# Tuning an antibody against a DUF1993 protein

A glutamate in an acidic loop marks the site on the target, a bacterial DUF1993 domain-containing protein. The binder is an antibody Fv. Every structure and binding outcome here is computed, and none is measured.

Target: MTSMMYAMAVESFVPGLNSLTSLLDKGAAYARESKLDLVNARLAPDMYTLAQQVQQACNYAKDGTVRLTGRIPAERDAVGTSFAGLKAEIARTIEHLDGVTAAAFEGAEGRDCSIDRSDEGFVITMDGLRFLRAWSLPHFYFHLVTAYDILRHNGVDIGKRDYASWIGDFVRPHN

Starting Fv: VH: EVQLVESGGGLVKPGGSLKLSCAASGFTISFGTMSWVRQTPEKRLEWVAMIPPFPDFTYYPDSVKGRFTISRDNAKNTLYLQMSSLRSEDTAMYYCARKSWESPSEYWGQGTLVTVSS VL: DIQMTQSPASQSASLGESVTITCLASQTVKRYLAWYQQKPGKSPQLLIYAASNLADGVPSRFSGSGSGTKFSFKISSLQAEDFVSYYCQQLSRPPYTFGGGTKLEIK

The two are predicted to dock like this:
């Protein structure tokens, strides 16, 4: 029996990360032709760069599964912030997610989750269901979409289908 | 470009009051945590006030609690530090600082000097 | 309050050398530890956050390590512009106390 928490977490993160890899491939091709420094581009001075948006998307996917299952990713050397390095970070994140089973999510819906923001004087506490719905998934998609937007804003030839490529698995012919 | 510009410093006698301002441009102050940090003539750094974007709580060390009030005016994009019952040990360069919620960036102003002496 | 003991208070070194500055917290601050650089006449600038992460634009010759109560900050291959002051700050809970600072002087 497939865990609903597993489906909402892993089966959301993995397709999103696969899309991000494909977006980065198109970004890399465009950067070579245009000579733009895309990995360091940002939408505003106080927002993350493209490279950092990718890293954050990976971090939120990993953090989501760690807090819900206790499965900690393997320690790895840094891969850098080139397009190749960013794709390697995504691949490592998918490898971790592929190793997390539906059984690991048993009891996750009711698990207490805390996000410690003591450096700003507060803590955020939720159960596992609310953590996944209101924290983990929204932040993962925020960074995924922002990475898409940085690429599109800078002229990369991508659209909504490139972003939401996972929909293709569900497309049916009409007639 | 992000900028923070402090003003309102000056010479004041013990027991007096001053209100410092920190005008922000290039970002919206309510999107991140704002702080006041001071540096004494002995070059010691002291955190003196913090206001996160929400809840709208304020935090102070015991050395200034009850005498200093941090506040912000979102319409003017300006942070304030109201200082009262000033003492000689409050003599310092006062900086405002901002921590971003959307990047690891941290921005500081250039400071405004407060001198408390008879 | 959490006391931050930073050492040394001053350090002489030559160009190209490496230096290590330490901060000890009176109780655990987990990884909520930042390192700042301050040039004369300027405000502090963030170098390291969360004990070991480089802030934007910070050269890789700067590094930080540690957790809990013991933290180290290292500058490899010192350059002329590095001979300024450095401070740690704990961010685990208010009051967010700073170390006493380290002035780095060229030999």
């Amino acid at each position: 029996m497939t865990s609903m928490m597993y489906a909402m977490a892993v089966e959301s993160f993995v397709p999103g990360l696969n899309s991000l890899t494909s977006l980065l491939d198109k970004g890399a091709a465009y950067a070579r032709e245009s000579k733009l420094d895309l990995v360091n581009a940002r939408l505003a001075p106080d927002m993350y760069t493209l490279a950092q948006q990718v890293q954050q998307a990976c971090n939120y996917a990993k953090d989501g599964t760690v807090r819900l299952t206790g499965r900690i990713p393997a320690e790895r050397d840094a891969v850098g912030t080139s397009f190749a390095g960013l794709k390697a970070e995504i691949a490592r994140t998918i490898e971790h997610l592929d190793g997390v089973t539906a059984a690991a999510f048993e009891g996750a819906e009711g698990r207490d989750c805390s996000i410690d923001r003591s450096d700003e004087g507060f803590v955020i506490t939720m159960d596992g269901l609310r953590f996944l719905r209101a924290w983990s998934l929204p932040h993962f998609y925020f960074h995924l979409v922002t990475a898409y937007d940085i690429l599109r804003h800078n002229g990369v030839d991508i659209g909504k289908r490139d972003y939401a490529s996972w929909i293709g698995d569900f497309v049916r012919p009409h007639n | 470009e992000v900028q923070l510009v402090e003003s309102g410093g000056g010479l004041v006698k013990p027991g007096g009051s001053l209100k410092l301002s920190c005008a922000a441009s290039g970002f919206t102050i309510s999107f991140g945590t704002m702080s006041w940090v001071r540096q004494t003539p002995e070059k010691r750094l002291e955190w003196v006030a913090m206001i996160p974007p929400f809840p709208d709580f304020t935090y102070y060390p015991d050395s200034v609690k009850g005498r200093f009030t941090i506040s912000r005016d979102n319409a003017k994009n300006t942070l304030y530090l109201q200082m009262s019952s000033l003492r000689s040990e409050d003599t310092a360069m006062y900086y405002c600082a901002r921590k971003s919620w959307e990047s690891p960036s941290e921005y500081w102003g250039q400071g405004t000097l407060v001198t408390v002496s008879s | 309050d959490i006391q931050m003991t930073q050492s040394p208070a001053s350090q002489s070194a030559s160009l190209g050398e490496s230096v290590t500055i330490t901060c000890l917290a009176s109780q655990t601050v987990k990884r909520y530890l930042a390192w700042y650089q301050q040039k004369p006449g300027k405000s502090p600038q963030l170098l390291i956050y969360a004990a070991s992460n480089l802030a934007d634009g910070v050269p890789s010759r700067f590094s930080g390590s540690g957790s809990g109560t013991k933290f180290s900050f290292k500058i490899s291959s010192l350059q002329a512009e590095d001979f300024v002051s450095y401070y740690c700050q704990q961010l685990s809970r208010p009051p967010y106390t700073f170390g006493g600072g380290t002035k780095l002087e060229i030999k």

Numbering is sequential along each chain. Binder residues are labelled VH or VL, and unlabelled residues are the target's.

That glutamate, Glu120, initially meets VH Thr33, VH Met50 and VH Trp101. CDR-L3 lies against neighboring Asp119, while CDR-H3 also reaches a second loop, Asp46 to Tyr48. Each mutant is built from and compared with the incumbent, the best design so far.

## VH Phe54→Tyr + VH Asp56→Ser + VH Ser103→Pro

Q: How do these CDR-H2 and CDR-H3 mutations fare?

A: Predicted affinity rises, and the mutant becomes the incumbent. Proline keeps serine's packing against Met47 and Tyr48 but gives up its hydrogen bond to the Asp46 backbone. Neighboring VH Glu102 gains contacts with Tyr48 and Tyr60, while neither new CDR-H2 residue steadily touches the target. Proline may stiffen the loop usefully, though its effect is not isolated.

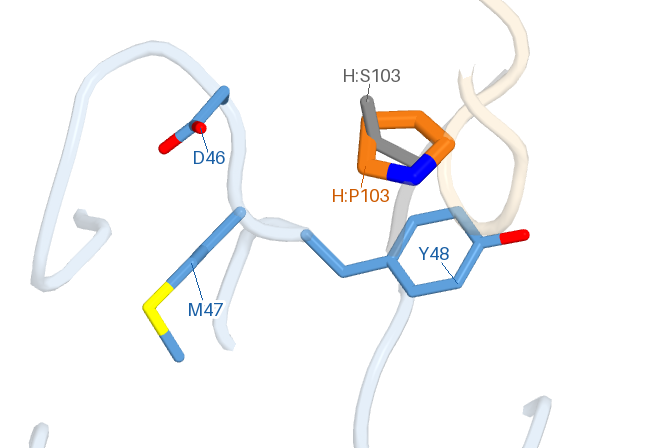
VH Ser103→Pro beside Asp46, Met47 and Tyr48, with the old side chain gray, the new orange and target residues blue. In every panel, a dashed line is a polar contact in that particular model; the text counts only contacts that most of the models share.

## VH Glu102→Trp + VH Tyr107→Trp + VL Lys30→Ser

Q: What follows from two CDR-H3 tryptophans and a CDR-L1 serine?

A: The mutant ranks far worse and is dropped. It cannot be reliably placed on the target. Losing VH Glu102's hydrogen bonds to Tyr60 and His143 is a plausible cause, since the other replaced residues only graze the surface.

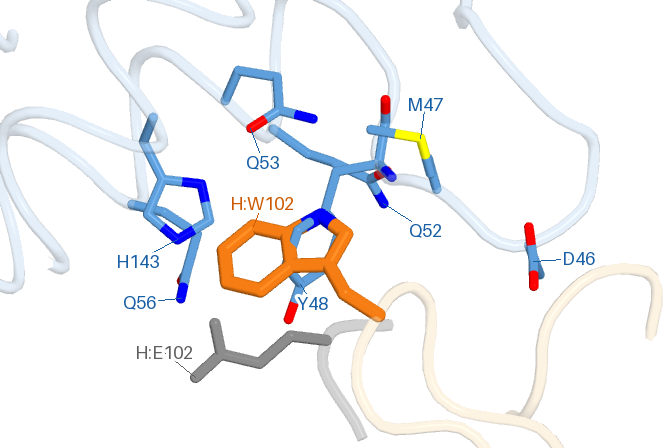
VH Glu102→Trp overlaid on the incumbent's pose, near Tyr48, Gln56 and His143.

## VH Pro52→Val + VH Pro53→Leu + VH Glu102→Asp

Q: What if two CDR-H2 prolines go and the CDR-H3 acid shortens?

A: Predicted affinity is essentially unchanged, so the incumbent stays. Aspartate still rests on Tyr48 but loses the bonds to Tyr60 and His143. Valine settles against Phe122, possibly compensating, and leucine makes no lasting contact.

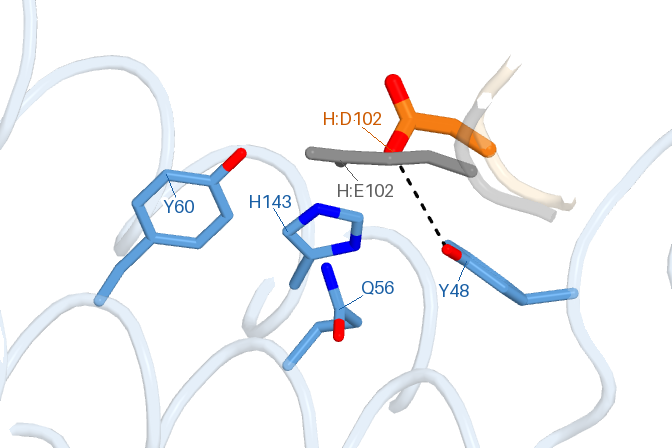
VH Glu102→Asp with Tyr48, Gln56, Tyr60 and His143.

## VH Pro52→His + VH Tyr59→Phe + VL Leu91→Val

Q: How are these mutations around the acidic loop received?

A: The calculation strongly disfavors them, and none is kept. Histidine gains a hydrogen bond to Glu120, but phenylalanine lacks the hydroxyl that bonds to the Gly121 backbone, and valine loses leucine's backbone bond to Asp119. The losses apparently outweigh the gain.

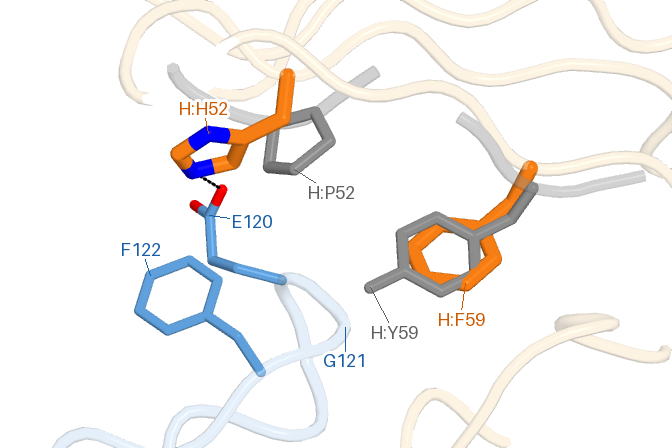
VH Pro52→His + VH Tyr59→Phe beside Glu120, Gly121 and Phe122.

## VL Tyr96→Arg

Q: What does a positive charge in CDR-L3, beside Asp119, do?

A: It yields a far poorer predicted binder, so tyrosine stays. Arginine bonds to the backbone of Ser118 and Asp119 without forming a salt bridge. Tyrosine's bond to Gly121 disappears, as does packing by VH Met50 and VH Tyr59, suggesting that the ring helps seat the loop.

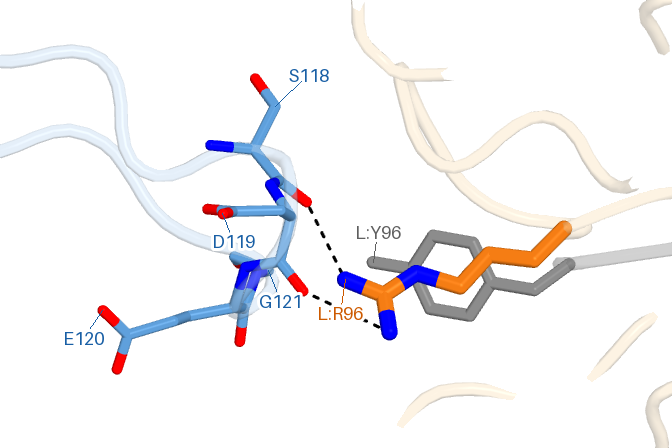
VL Tyr96→Arg against the loop from Ser118 to Gly121.

## VH Pro52→Phe + VH Tyr59→Met + VH Pro103→Lys

Q: Where does this mutant, altered opposite both target loops, rank?

A: Far worse, and the incumbent stands. No dependable pose emerges, so the cause is uncertain. The mutations remove both the hydroxyl that bonds to Gly121 and the proline lying against Met47 and Tyr48.

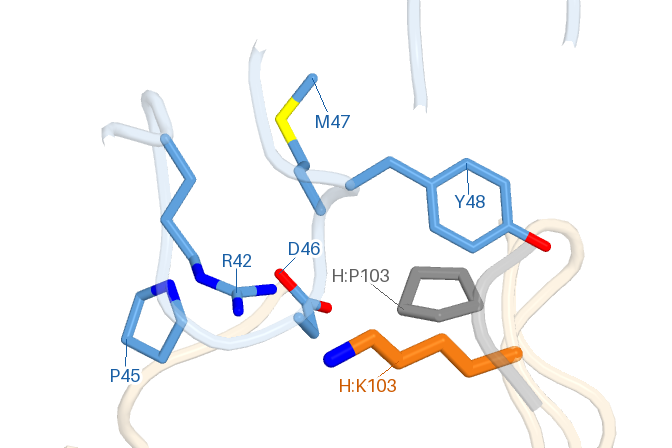
VH Pro103→Lys near Asp46, Met47 and Tyr48.

## VH Thr33→His + VH Pro52→Trp + VH Glu102→Tyr

Q: What happens with a new aromatic ring in each VH CDR?

A: Predicted affinity falls steeply, and the mutant is discarded. Its placement is too uncertain to read contacts. The rings may crowd the site where threonine bonds to Glu120 and glutamate to Tyr60 and His143.

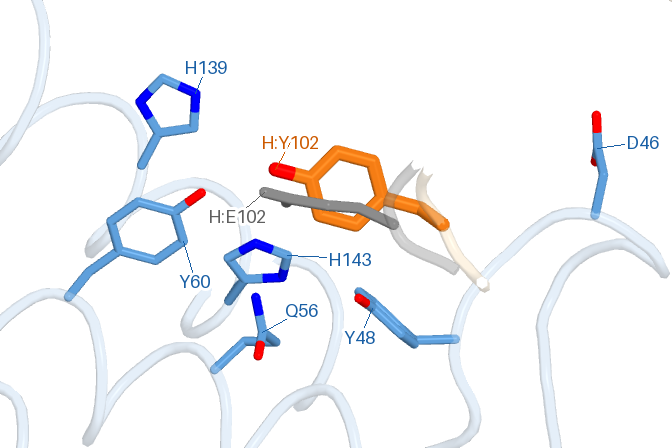
VH Glu102→Tyr overlaid on the incumbent's pose, near Tyr48, Tyr60 and His143.

## VH Phe27→Arg + VH Arg98→Leu + VL Arg31→Lys

Q: How does redistributing positive charge play out?

A: The calculation favors it, and all three mutations carry forward. In CDR-H1, arginine forms a salt bridge with Asp46 where phenylalanine has no stable contact. This probably explains the gain, as the other positions hold no lasting contact in either the incumbent or the mutant.

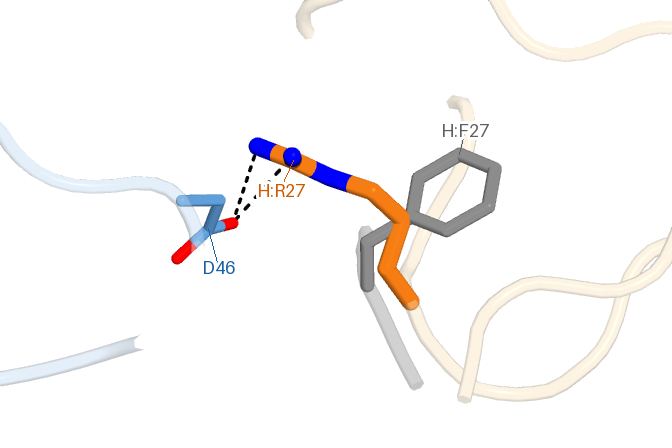
VH Phe27→Arg beside Asp46.

## VH Arg27→Phe + VH Glu102→Asp + VL Tyr96→Trp

Q: What comes of restoring phenylalanine alongside a shorter acid and a larger ring?

A: This is a poorer predicted binder and is set aside. The Asp46 salt bridge goes, along with hydrogen bonds to Tyr60, His143 and Gly121. New VL contacts with Asp116 and Ser118 seem insufficient to compensate.

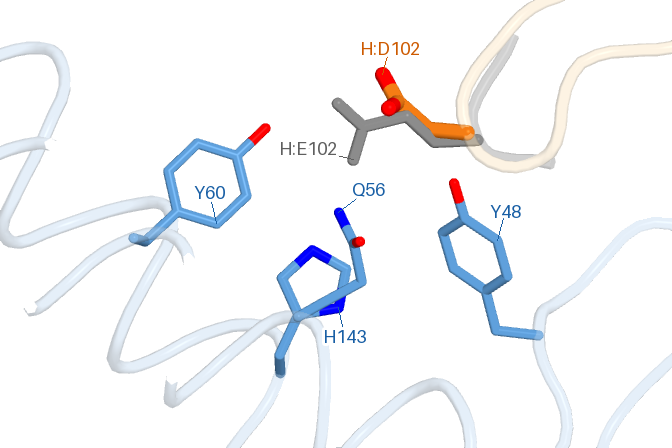
VH Glu102→Asp among Tyr48, Gln56, Tyr60 and His143.

## VH Thr33→Arg + VH Tyr107→Ser + VL Tyr32→Trp

Q: How do larger residues by the acidic loop fare with a smaller one in CDR-H3?

A: They rank worse, leaving the incumbent in place. Arginine bonds to the Asp119 backbone in place of threonine's hold on Glu120, and tryptophan loses tyrosine's bond to Asp116. Serine makes no steady contact. Glu120 also loses contacts with VH Met50 and VH Trp101, perhaps outweighing a new salt bridge from VH Lys99 to Asp119.

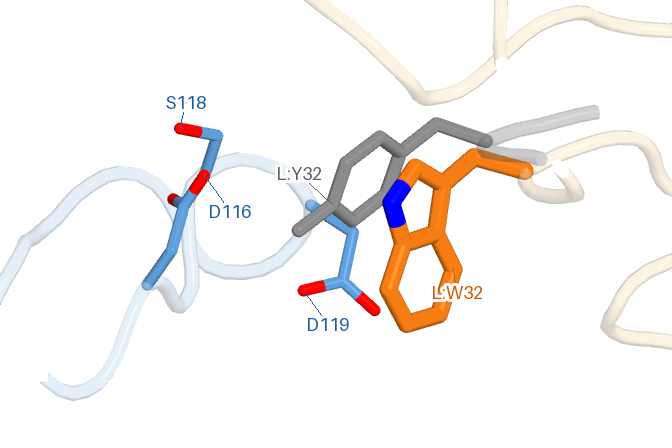
VL Tyr32→Trp with Asp116, Ser118 and Asp119.

## VH Phe31→Gly + VL Ser92→Arg

Q: What if CDR-H1 sheds a ring while CDR-L3 takes an arginine?

A: The result is a better predicted binder and the new incumbent. Arginine hydrogen-bonds to Ser118, which serine only brushes, although VL Asp56 loses its salt bridge to Arg42. VH position 31 has no stable contact either way, but glycine could contribute indirectly.

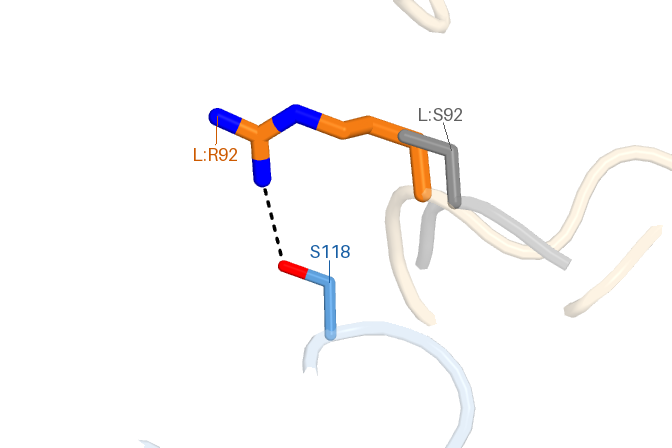
VL Ser92→Arg beside Ser118.

## VL Leu91→Asn

Q: What does a polar side chain do at this CDR-L3 position?

A: Predicted affinity rises, and asparagine is kept. Like leucine, it packs against Asp119 and shares a backbone hydrogen bond with it, so local contacts do not explain the gain. Elsewhere, VH Lys99 now meets Glu120 and VH Trp101 meets Trp135 and His139, suggesting that CDR-H3 settles differently.

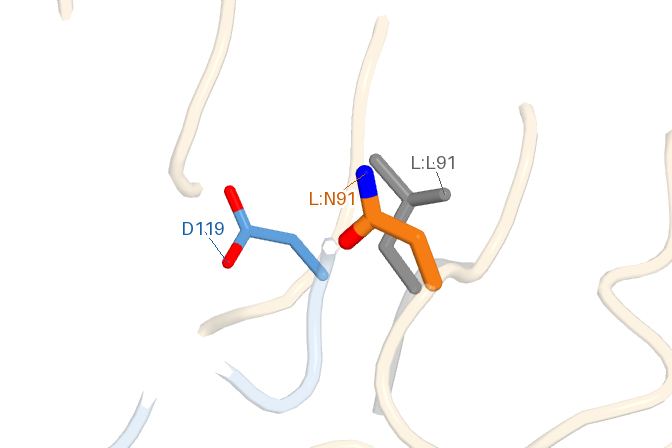
VL Leu91→Asn beside Asp119.

## VH Met50→Arg

Q: How does arginine fare in CDR-H2, facing Glu120?

A: It is heavily disfavored by the calculation, and methionine remains. Packing against Glu120 gives way to a bond with the Asp119 backbone, with no salt bridge. CDR-H3 loses contacts with Glu120, His139 and Gln56, so the charged group may fit this space poorly.

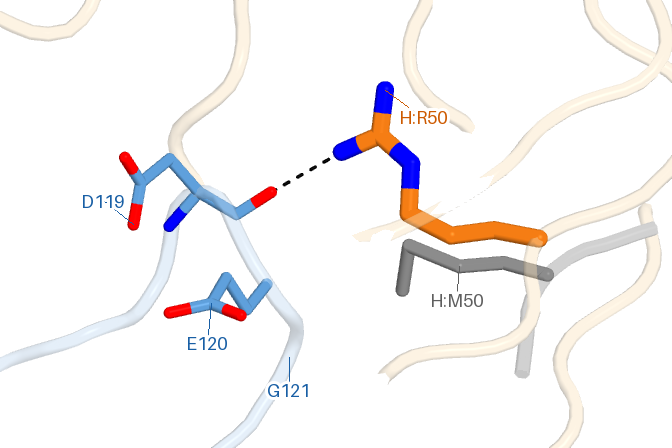
VH Met50→Arg near Asp119, Glu120 and Gly121.

## VL Asn91→Gly

Q: What happens without this CDR-L3 side chain?

A: Predicted affinity falls, so asparagine stays. The backbone bond to Asp119 survives, but the packing does not. VH Trp101 leaves Trp135 and His139 and bonds to Glu120, consistent with asparagine supporting the arrangement of CDR-H3.

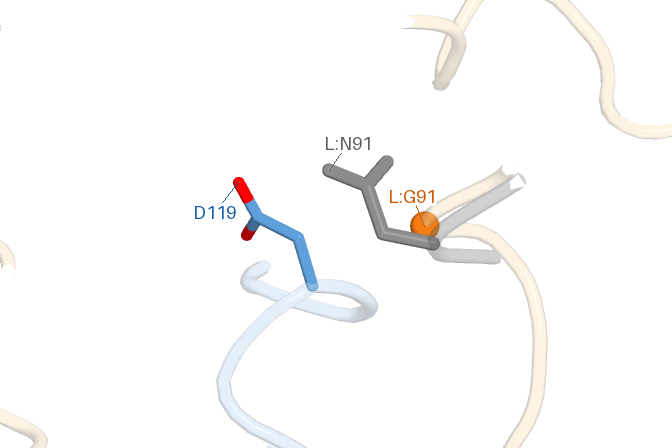
VL Asn91→Gly beside Asp119.

## What this target wants

The best design, the one that introduces VL Leu91→Asn, ranks far better than the start.

Final Fv: VH: EVQLVESGGGLVKPGGSLKLSCAASGRTISGGTMSWVRQTPEKRLEWVAMIPPYPSFTYYPDSVKGRFTISRDNAKNTLYLQMSSLRSEDTAMYYCALKSWEPPSEYWGQGTLVTVSS VL: DIQMTQSPASQSASLGESVTITCLASQTVKKYLAWYQQKPGKSPQLLIYAASNLADGVPSRFSGSGSGTKFSFKISSLQAEDFVSYYCQQNRRPPYTFGGGTKLEIK

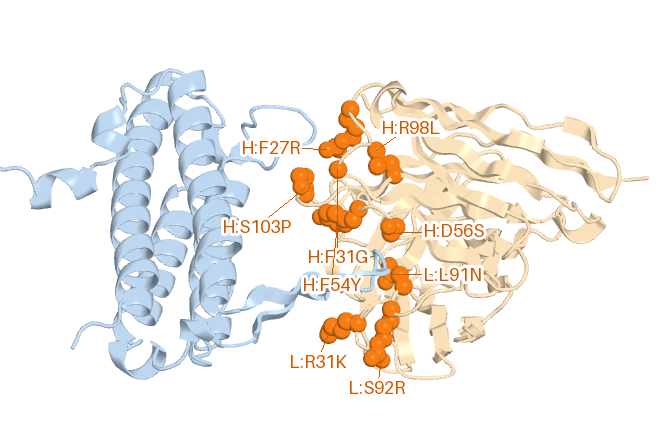
The final complex, with the target pale blue, the binder pale orange and side chains that differ from the start as orange spheres.

The predictions favor a close, hydrogen-bonded fit around the acidic loop. Small polar VH Thr33 and hydrophobic VH Met50 hold Glu120, while VL Asn91 and positive VH Lys99 meet Asp119. VH Tyr59 and VL Tyr96 bond to the loop's backbone, and VL Tyr32 to nearby Asp116.

Across the rest of the site, the favored design has positive VH Arg27 at Asp46, compact VH Pro103 against Met47 and Tyr48, and aromatic VH Trp101 on Trp135 and His139. VH Glu102 reaches Gln56, Tyr60 and His143, although aspartate is tolerated in one combination.

Single mutations give the firmest warnings: the predictions disfavor arginine at VH 50 or VL 96, despite the nearby acids, and glycine at VL 91. Combined mutations suggest also avoiding aromatic rings at VH 52 and VH 102, bulk at VH 33, and loss of the VH Tyr59 hydroxyl.